# Fitting a minibinder to a helical face of a phosphotransferase

This site on a phosphotransferase from Percomorphaceae poses a mixed chemical problem: its helices expose leucine, isoleucine, valine and methionine right beside arginines and acidic residues. A binder has to cover the greasy surface while accommodating the charges around it. All structures and binding outcomes here are computed predictions, and none comes from an assay.

Target sequence: MISGMYLGEIVRLLLVRMAQDGLLFQGQVSDQLQTPGAFTTSFISEVEEEGSGPQHTERILTGLSLRWSAVDLRAVCLVCDAVSSRAARLCAAALAAVANRIRTNRGLQQFQTTVAVDGTVYKKHPNFKAELQDVVQDLAPQCTLDFLVSVDGSGKGAAMVTAVAQRNAAQSHLIDDEEDEDQDQN

Starting 64-residue minibinder: MSEYEKLYELAKKLRKAKSPESVLGVIIALYEFKEQTKNPKIKRIISRLIDIAFEKFKEAFKKQ

This is the structural model for those sequences.
């Protein structure tokens, strides 16, 4: 994920193109939909929180002056899920690459660190959290990342910002290599 | 990875993508790459791949 790019804006651009191609909204591209920033990142959370039906999605699209069908509602959910999933996968890949590099450079069998994440994105996007954790486990199986949620996720939700806080691993006890390194400090 | 190698890998992923979800993943990556690159030849190639990918998305989405 490129720093500074808003997930909602990515969704907006995809929906505009799909509407222009006649795939969504019977080809309608409202003035609101064409307005940069009109689809906020928080709308992704609302679309993904649909528990008993698409009421949040209907409200968002109606507020953007779009005429929607049931097929359009499913497509918007699909686009939101794709954008959120890709963001989670890229974040996980970056974290895993850093974690693996540190573990390898230090000769550790296991590496543990703490990662600070935006509380709004992490808390309100349950699929994001699950996919982030799953991909990190797959790409860095010998690393454990403890996610620390920021209390103030900024209410804007305008960008997914990942802050990485690392700590030296409390040595896990898979093997005796840690004892050898302590001996080297003589 | 060079920008031409990145184009090749994205085109390969697009060719292999079967579901609407996987095609969308490639489309998103193409838009991000278009934003990053300063090379106008690369931008033109990305735009063509985006057009192809949306046609593939349309076909995949209709099958659902």

The binder meets the target with its second and third helices. Each variant is made from, and compared with, the working design, meaning the best one so far.

## Helix 2 across the hydrophobic patch

The first variant is I28S/E35L. In helix 2, binder I28 rests against target L14, A82, V83 and R86, and binder E35 against target M5. Predicted binding is essentially unchanged, so the starting design stays. S28 only grazes the target, while L35 settles against target Y6, E9 and L13. A loss and a gain in packing may cancel.

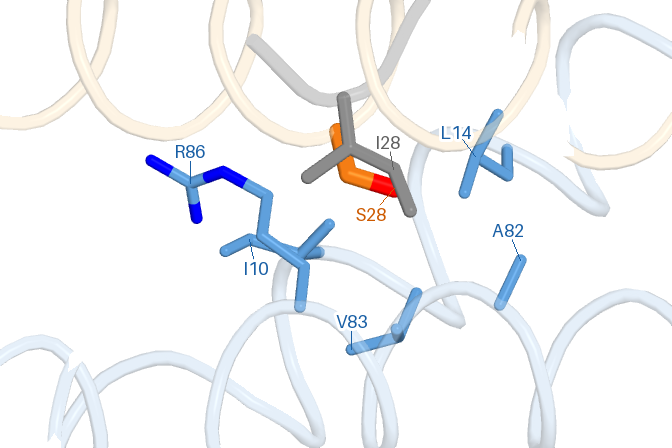
I28S beside target I10, L14, A82, V83 and R86, with the old side chain gray, the new one orange and target residues blue. Throughout, dashed lines are the polar contacts of just the one model drawn; a bond that most other predictions lack is treated as absent in the text.

E35L/I46A replaces the same glutamate beside target M5, along with a helix 3 residue that has no lasting target contact. The modelled interface improves, and both changes carry forward. L35 again meets target Y6, E9 and L13, and binder I27 gains target L14. Leucine plausibly suits this partly greasy, partly acidic spot better than glutamate, though I46A may contribute.

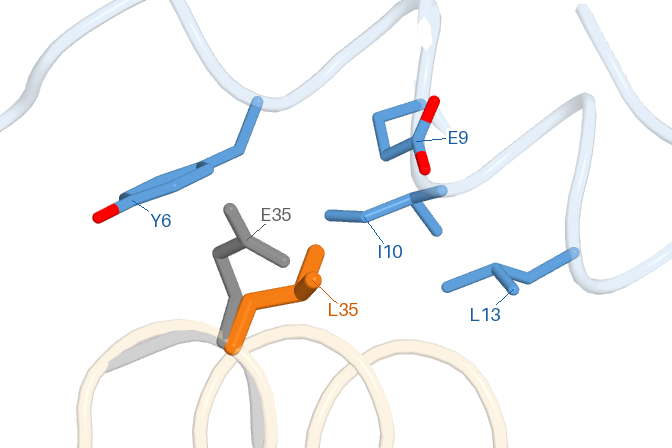
E35L near target Y6, E9, I10 and L13, with the old binder laid onto the new pose.

L10F/I28S changes binder L10, off the interface in helix 1, and I28, which now touches target I10, L14, A82, V83 and R86. Predicted binding is weaker, and the variant is dropped. S28 makes only glancing contacts, and binder L35 loses target E9. Either the thinner packing or an effect of phenylalanine on the binder's fold could be responsible.

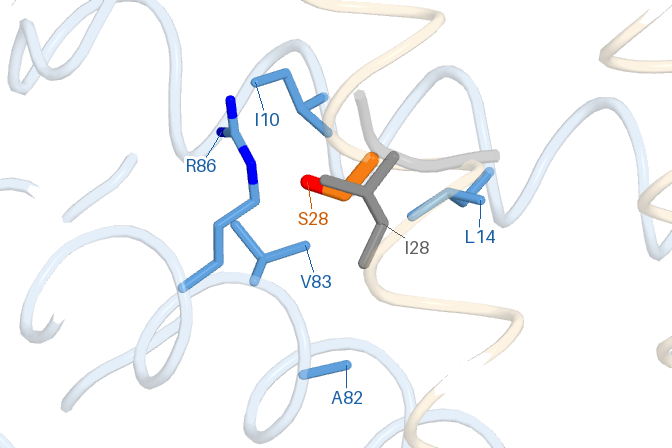
I28S among target I10, L14, A82, V83 and R86.

P20L/I28S/A29G pairs that same isoleucine replacement with changes at P20, which has no steady partner, and A29, which brushes target R86. This variant is more likely to bind, by the model, and becomes the working design. L20 reaches target L78, and binder L24 regains target L78 and V79, while S28 and G29 make little contact. The added hydrophobic cover may outweigh the loss of isoleucine, but no change is isolated.

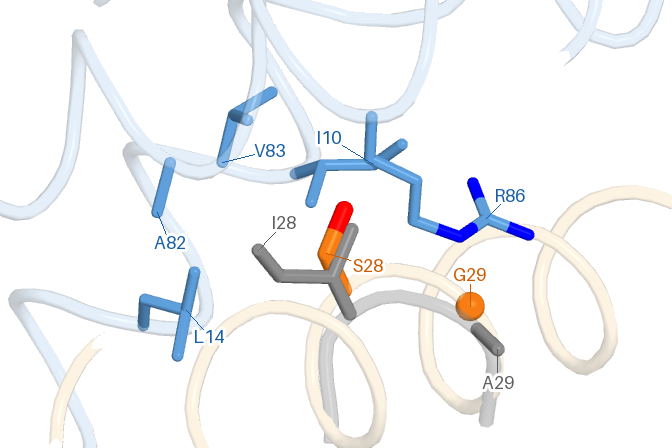
I28S and A29G with target I10, L14, A82, V83 and R86.

In S28A/Y31H, the old serine skims target I10, V83 and R86, and the tyrosine lies across target I10, L13 and L14. The modelled interface deteriorates sharply, and neither change is kept. Both new residues have the same partners as before, so the contacts do not explain the result. The smaller, more polar histidine may cover these aliphatic side chains poorly.

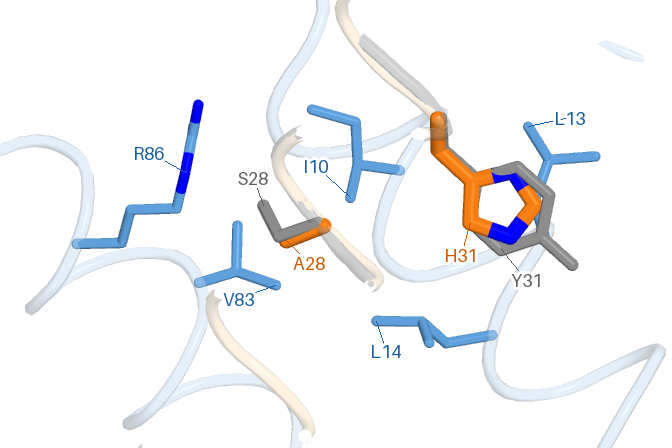
Y31H and S28A near target I10, L13, L14, V83 and R86, with the old binder laid onto the new pose.

## Helix 3 and the charged borders

I27W/F57M alters both binding helices: I27 touches target L14, and F57 touches target M18 and L23. Predicted binding is far weaker, so the working design stands. The model finds no reliable placement for this variant. Tryptophan may be too bulky beside target L14, although losing the F57 ring could also matter.

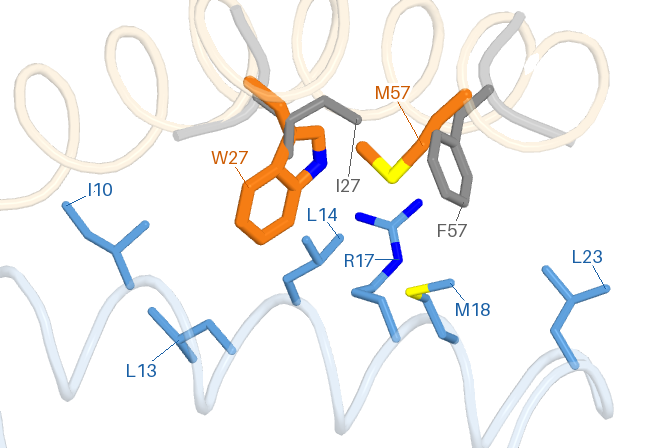
I27W and F57M with target I10, L13, L14, R17, M18 and L23.

K38R/D51E/K58R preserves each charge. Binder K38 sits in a loop off the interface, D51 forms a salt bridge with target R17, and K58 leans on target D21 and L23. Predicted binding is about the same, and the changes are not adopted. E51 keeps the bridge. R58 pairs with target D21 but also approaches target R17, so attraction and repulsion may offset each other.

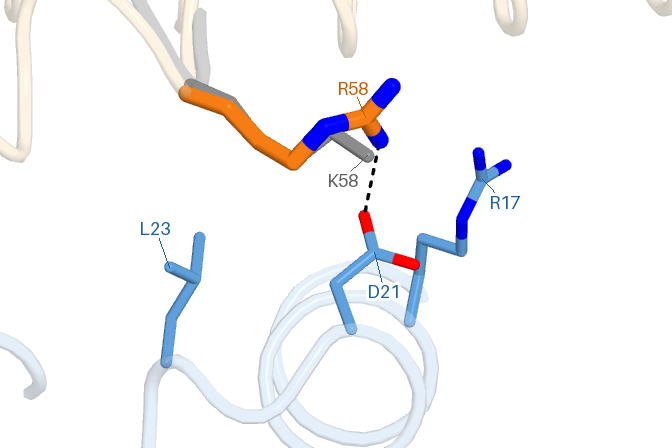
K58R beside target R17, D21 and L23.

V23I/G25D changes two helix 2 residues: V23 has no persistent target contact, and the G25 backbone hydrogen-bonds to target R86. Predicted binding is stronger, making this the working design. D25 lies against target R86 and forms a salt bridge with target R89, while I23 stays off the interface. An acid beside two arginines is the likely benefit, though an indirect effect of V23I cannot be excluded.

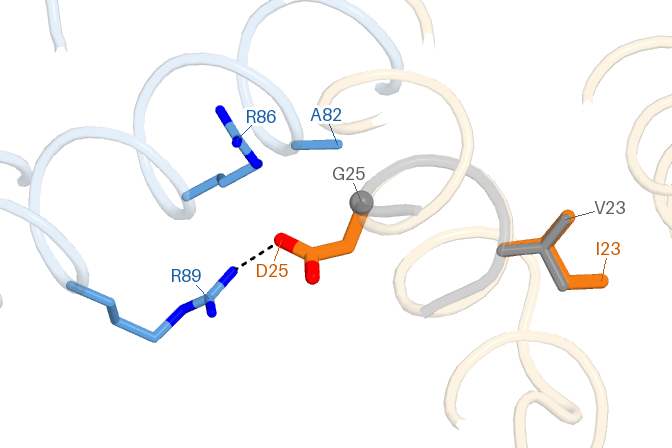
G25D and V23I with target A82, R86 and R89.

## Around target L14, R17 and L78

I27K/E32D replaces the isoleucine on target L14 and a glutamate that touches target I10 and pairs with target R86. The variant is much less likely to bind, by the model, and is discarded. There is no dependable pose to inspect. Burying a lysine charge against leucine is a plausible cost, but its effect is not separated from that of the shorter acid.

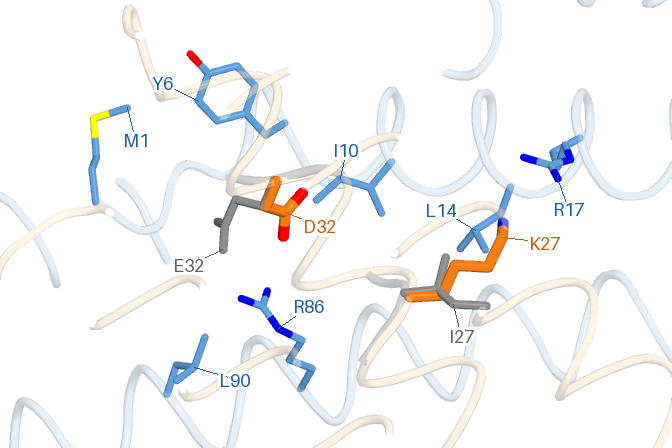
E32D and I27K near target I10, L14, R17 and R86, with the variant laid onto the earlier design's pose.

Next comes L20I/D51Q/F54Q. Binder L20 covers target L78, D51 bridges to target R17, and F54 spans target L14, R17 and M18. Predicted binding is greatly reduced, and nothing carries forward. I20 and Q51 scarcely reach their partners, and Q54 retains only target R17. Losing a salt bridge and hydrophobic packing together probably accounts for the drop.

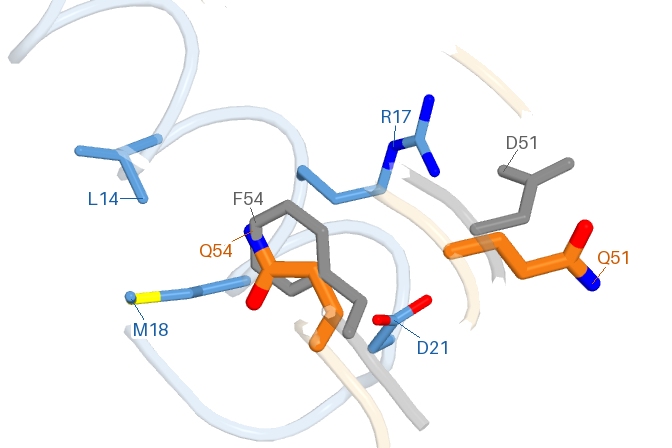
F54Q and D51Q with target L14, R17, M18 and D21.

I27L/K41R changes the residue on target L14 and a helix 3 lysine with no regular target partner. The modelled interface holds level, and the working design stays. L27 still contacts target L14, suggesting that another aliphatic side chain of the same size can do this job.

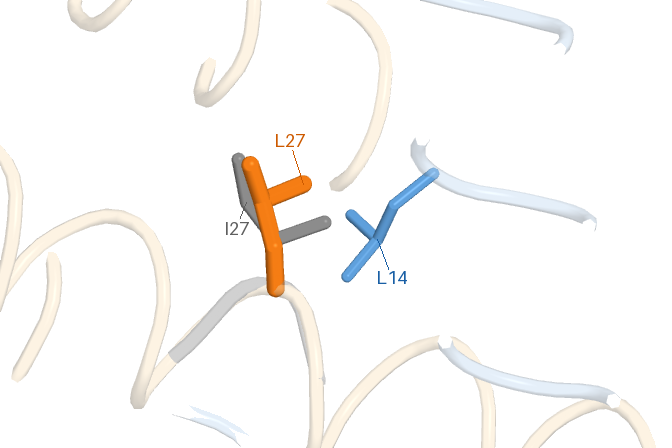
I27L beside target L14.

In E21D/D25N/D51M, the old E21 rests on target L78, D25 engages target R86 and R89, and D51 pairs with target R17. Predicted binding is much weaker, and the variant is set aside. The model cannot place it with confidence. Neutral side chains at 25 and 51 cannot form salt bridges, which may leave both helices less well anchored.

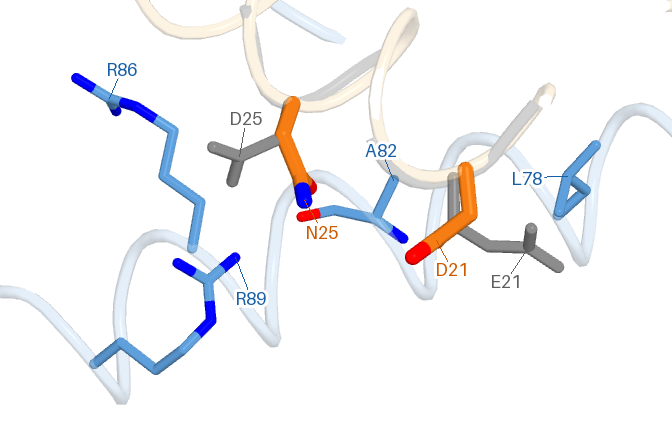
E21D and D25N near target L78, A82, R86 and R89, with the variant laid onto the earlier design's pose.

E21D/E32D/F54L shortens the acid on target L78 and the acid on target I10 and R86, and replaces the ring over target L14, R17 and M18. The modelled interface deteriorates, so the changes are dropped. D32 keeps the salt bridge, but L54 holds only target R17, and binder positions 20 and 21 both lose their packing on target L78. Reduced hydrophobic cover seems the likeliest cause.

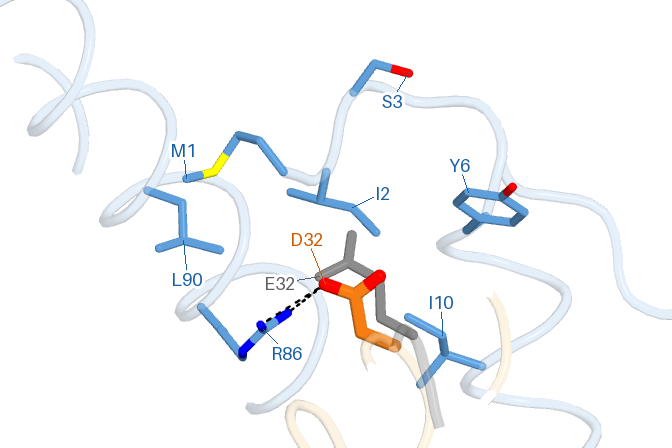
E32D among target Y6, I10, R86 and L90.

## The flanks at target L23 and R86

S28A/F61L changes a serine in light contact with target I10, L14, V83 and R86, and a phenylalanine on target L23. Predicted binding shows no real change, and neither is adopted. A28 remains a marginal contact and L61 keeps target L23, so a ring seems unnecessary there. Tolerance of alanine here also points toward Y31H as the cause of the earlier S28A/Y31H loss, without proving it.

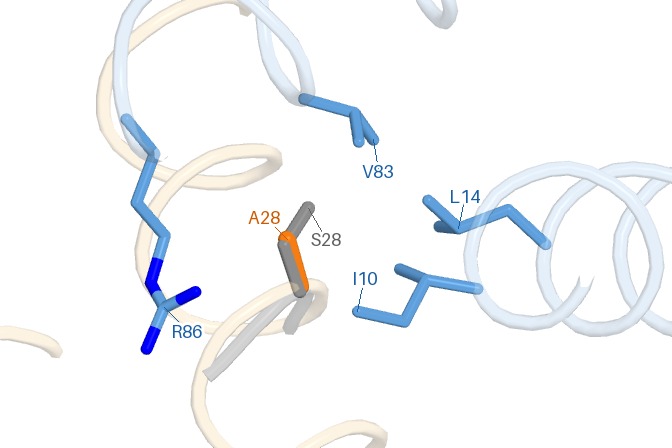
S28A with target I10, L14, V83 and R86.

D25R/E32L/L35P replaces the acids paired with target R89 and R86, respectively, and the leucine on target Y6, E9 and L13. By the model, this variant is far less likely to bind, and it is not kept. R25 shifts to target A82 and S85, L32 touches target I10 and L90, and P35 makes no stable contact. Charge repulsion, lost packing and proline's disruption of the helix could all contribute.

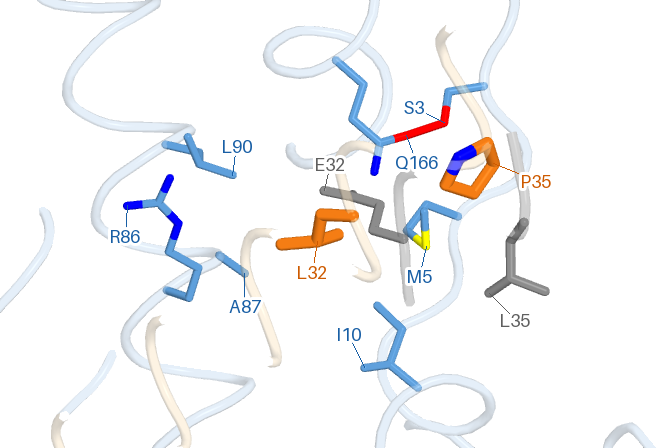
E32L and L35P near target M5, I10, R86 and L90.

E32W/F57V exchanges the glutamate on target I10 and R86 and the phenylalanine on target M18 and L23. Predicted binding is roughly unchanged, leaving the working design in place. W32 gives up the salt bridge but lies against target Y6 and I10. V57 hardly reaches its partners, while binder F61 picks up target M18. New packing may compensate for what is lost.

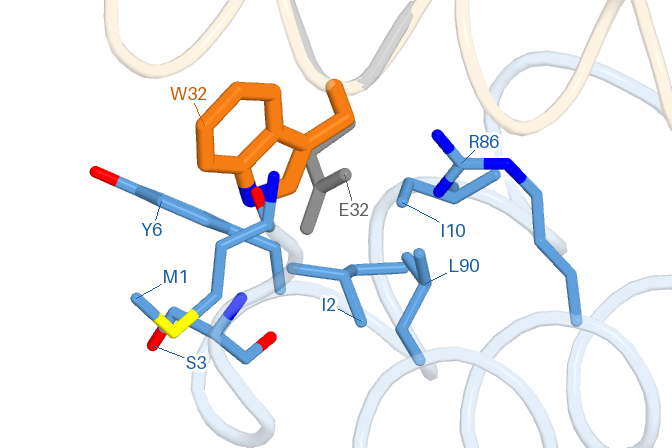
E32W among target Y6, I10, R86 and L90.

## The whole interface

The best design comes from the V23I/G25D variant and carries P20L/V23I/G25D/I28S/A29G/E35L/I46A. Its predicted binding is far stronger than the starting design's, and its interface is modelled with confidence.

Final sequence: MSEYEKLYELAKKLRKAKSLESILDVISGLYEFKLQTKNPKIKRIASRLIDIAFEKFKEAFKKQ

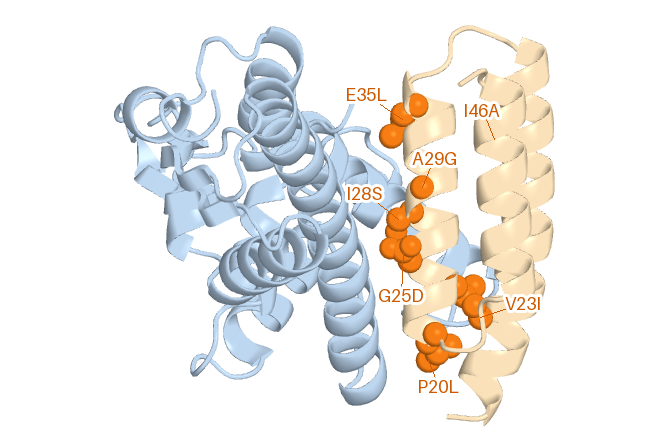
The final complex, with the target pale blue, the binder pale orange and side chains that differ from the start as orange spheres.

The predictions favor a hydrophobic stripe along binder helix 2: leucines at 20 and 24 over target L78, isoleucine or leucine at 27 on target L14, tyrosine at 31 across target I10, L13 and L14, and leucine at 35 by target Y6. On helix 3, they favor phenylalanine at 54, spanning target L14, R17 and M18. Acids at binder 25 and 51 complement target R89 and R17.

Binder positions 28, 32, 57 and 61 appear more permissive. Because the changes come in groups, all these preferences are inferences. The predictions argue against great bulk or charge at 27, histidine at 31, proline at 35, smaller side chains at 54, and removing the acids at 25 and 51.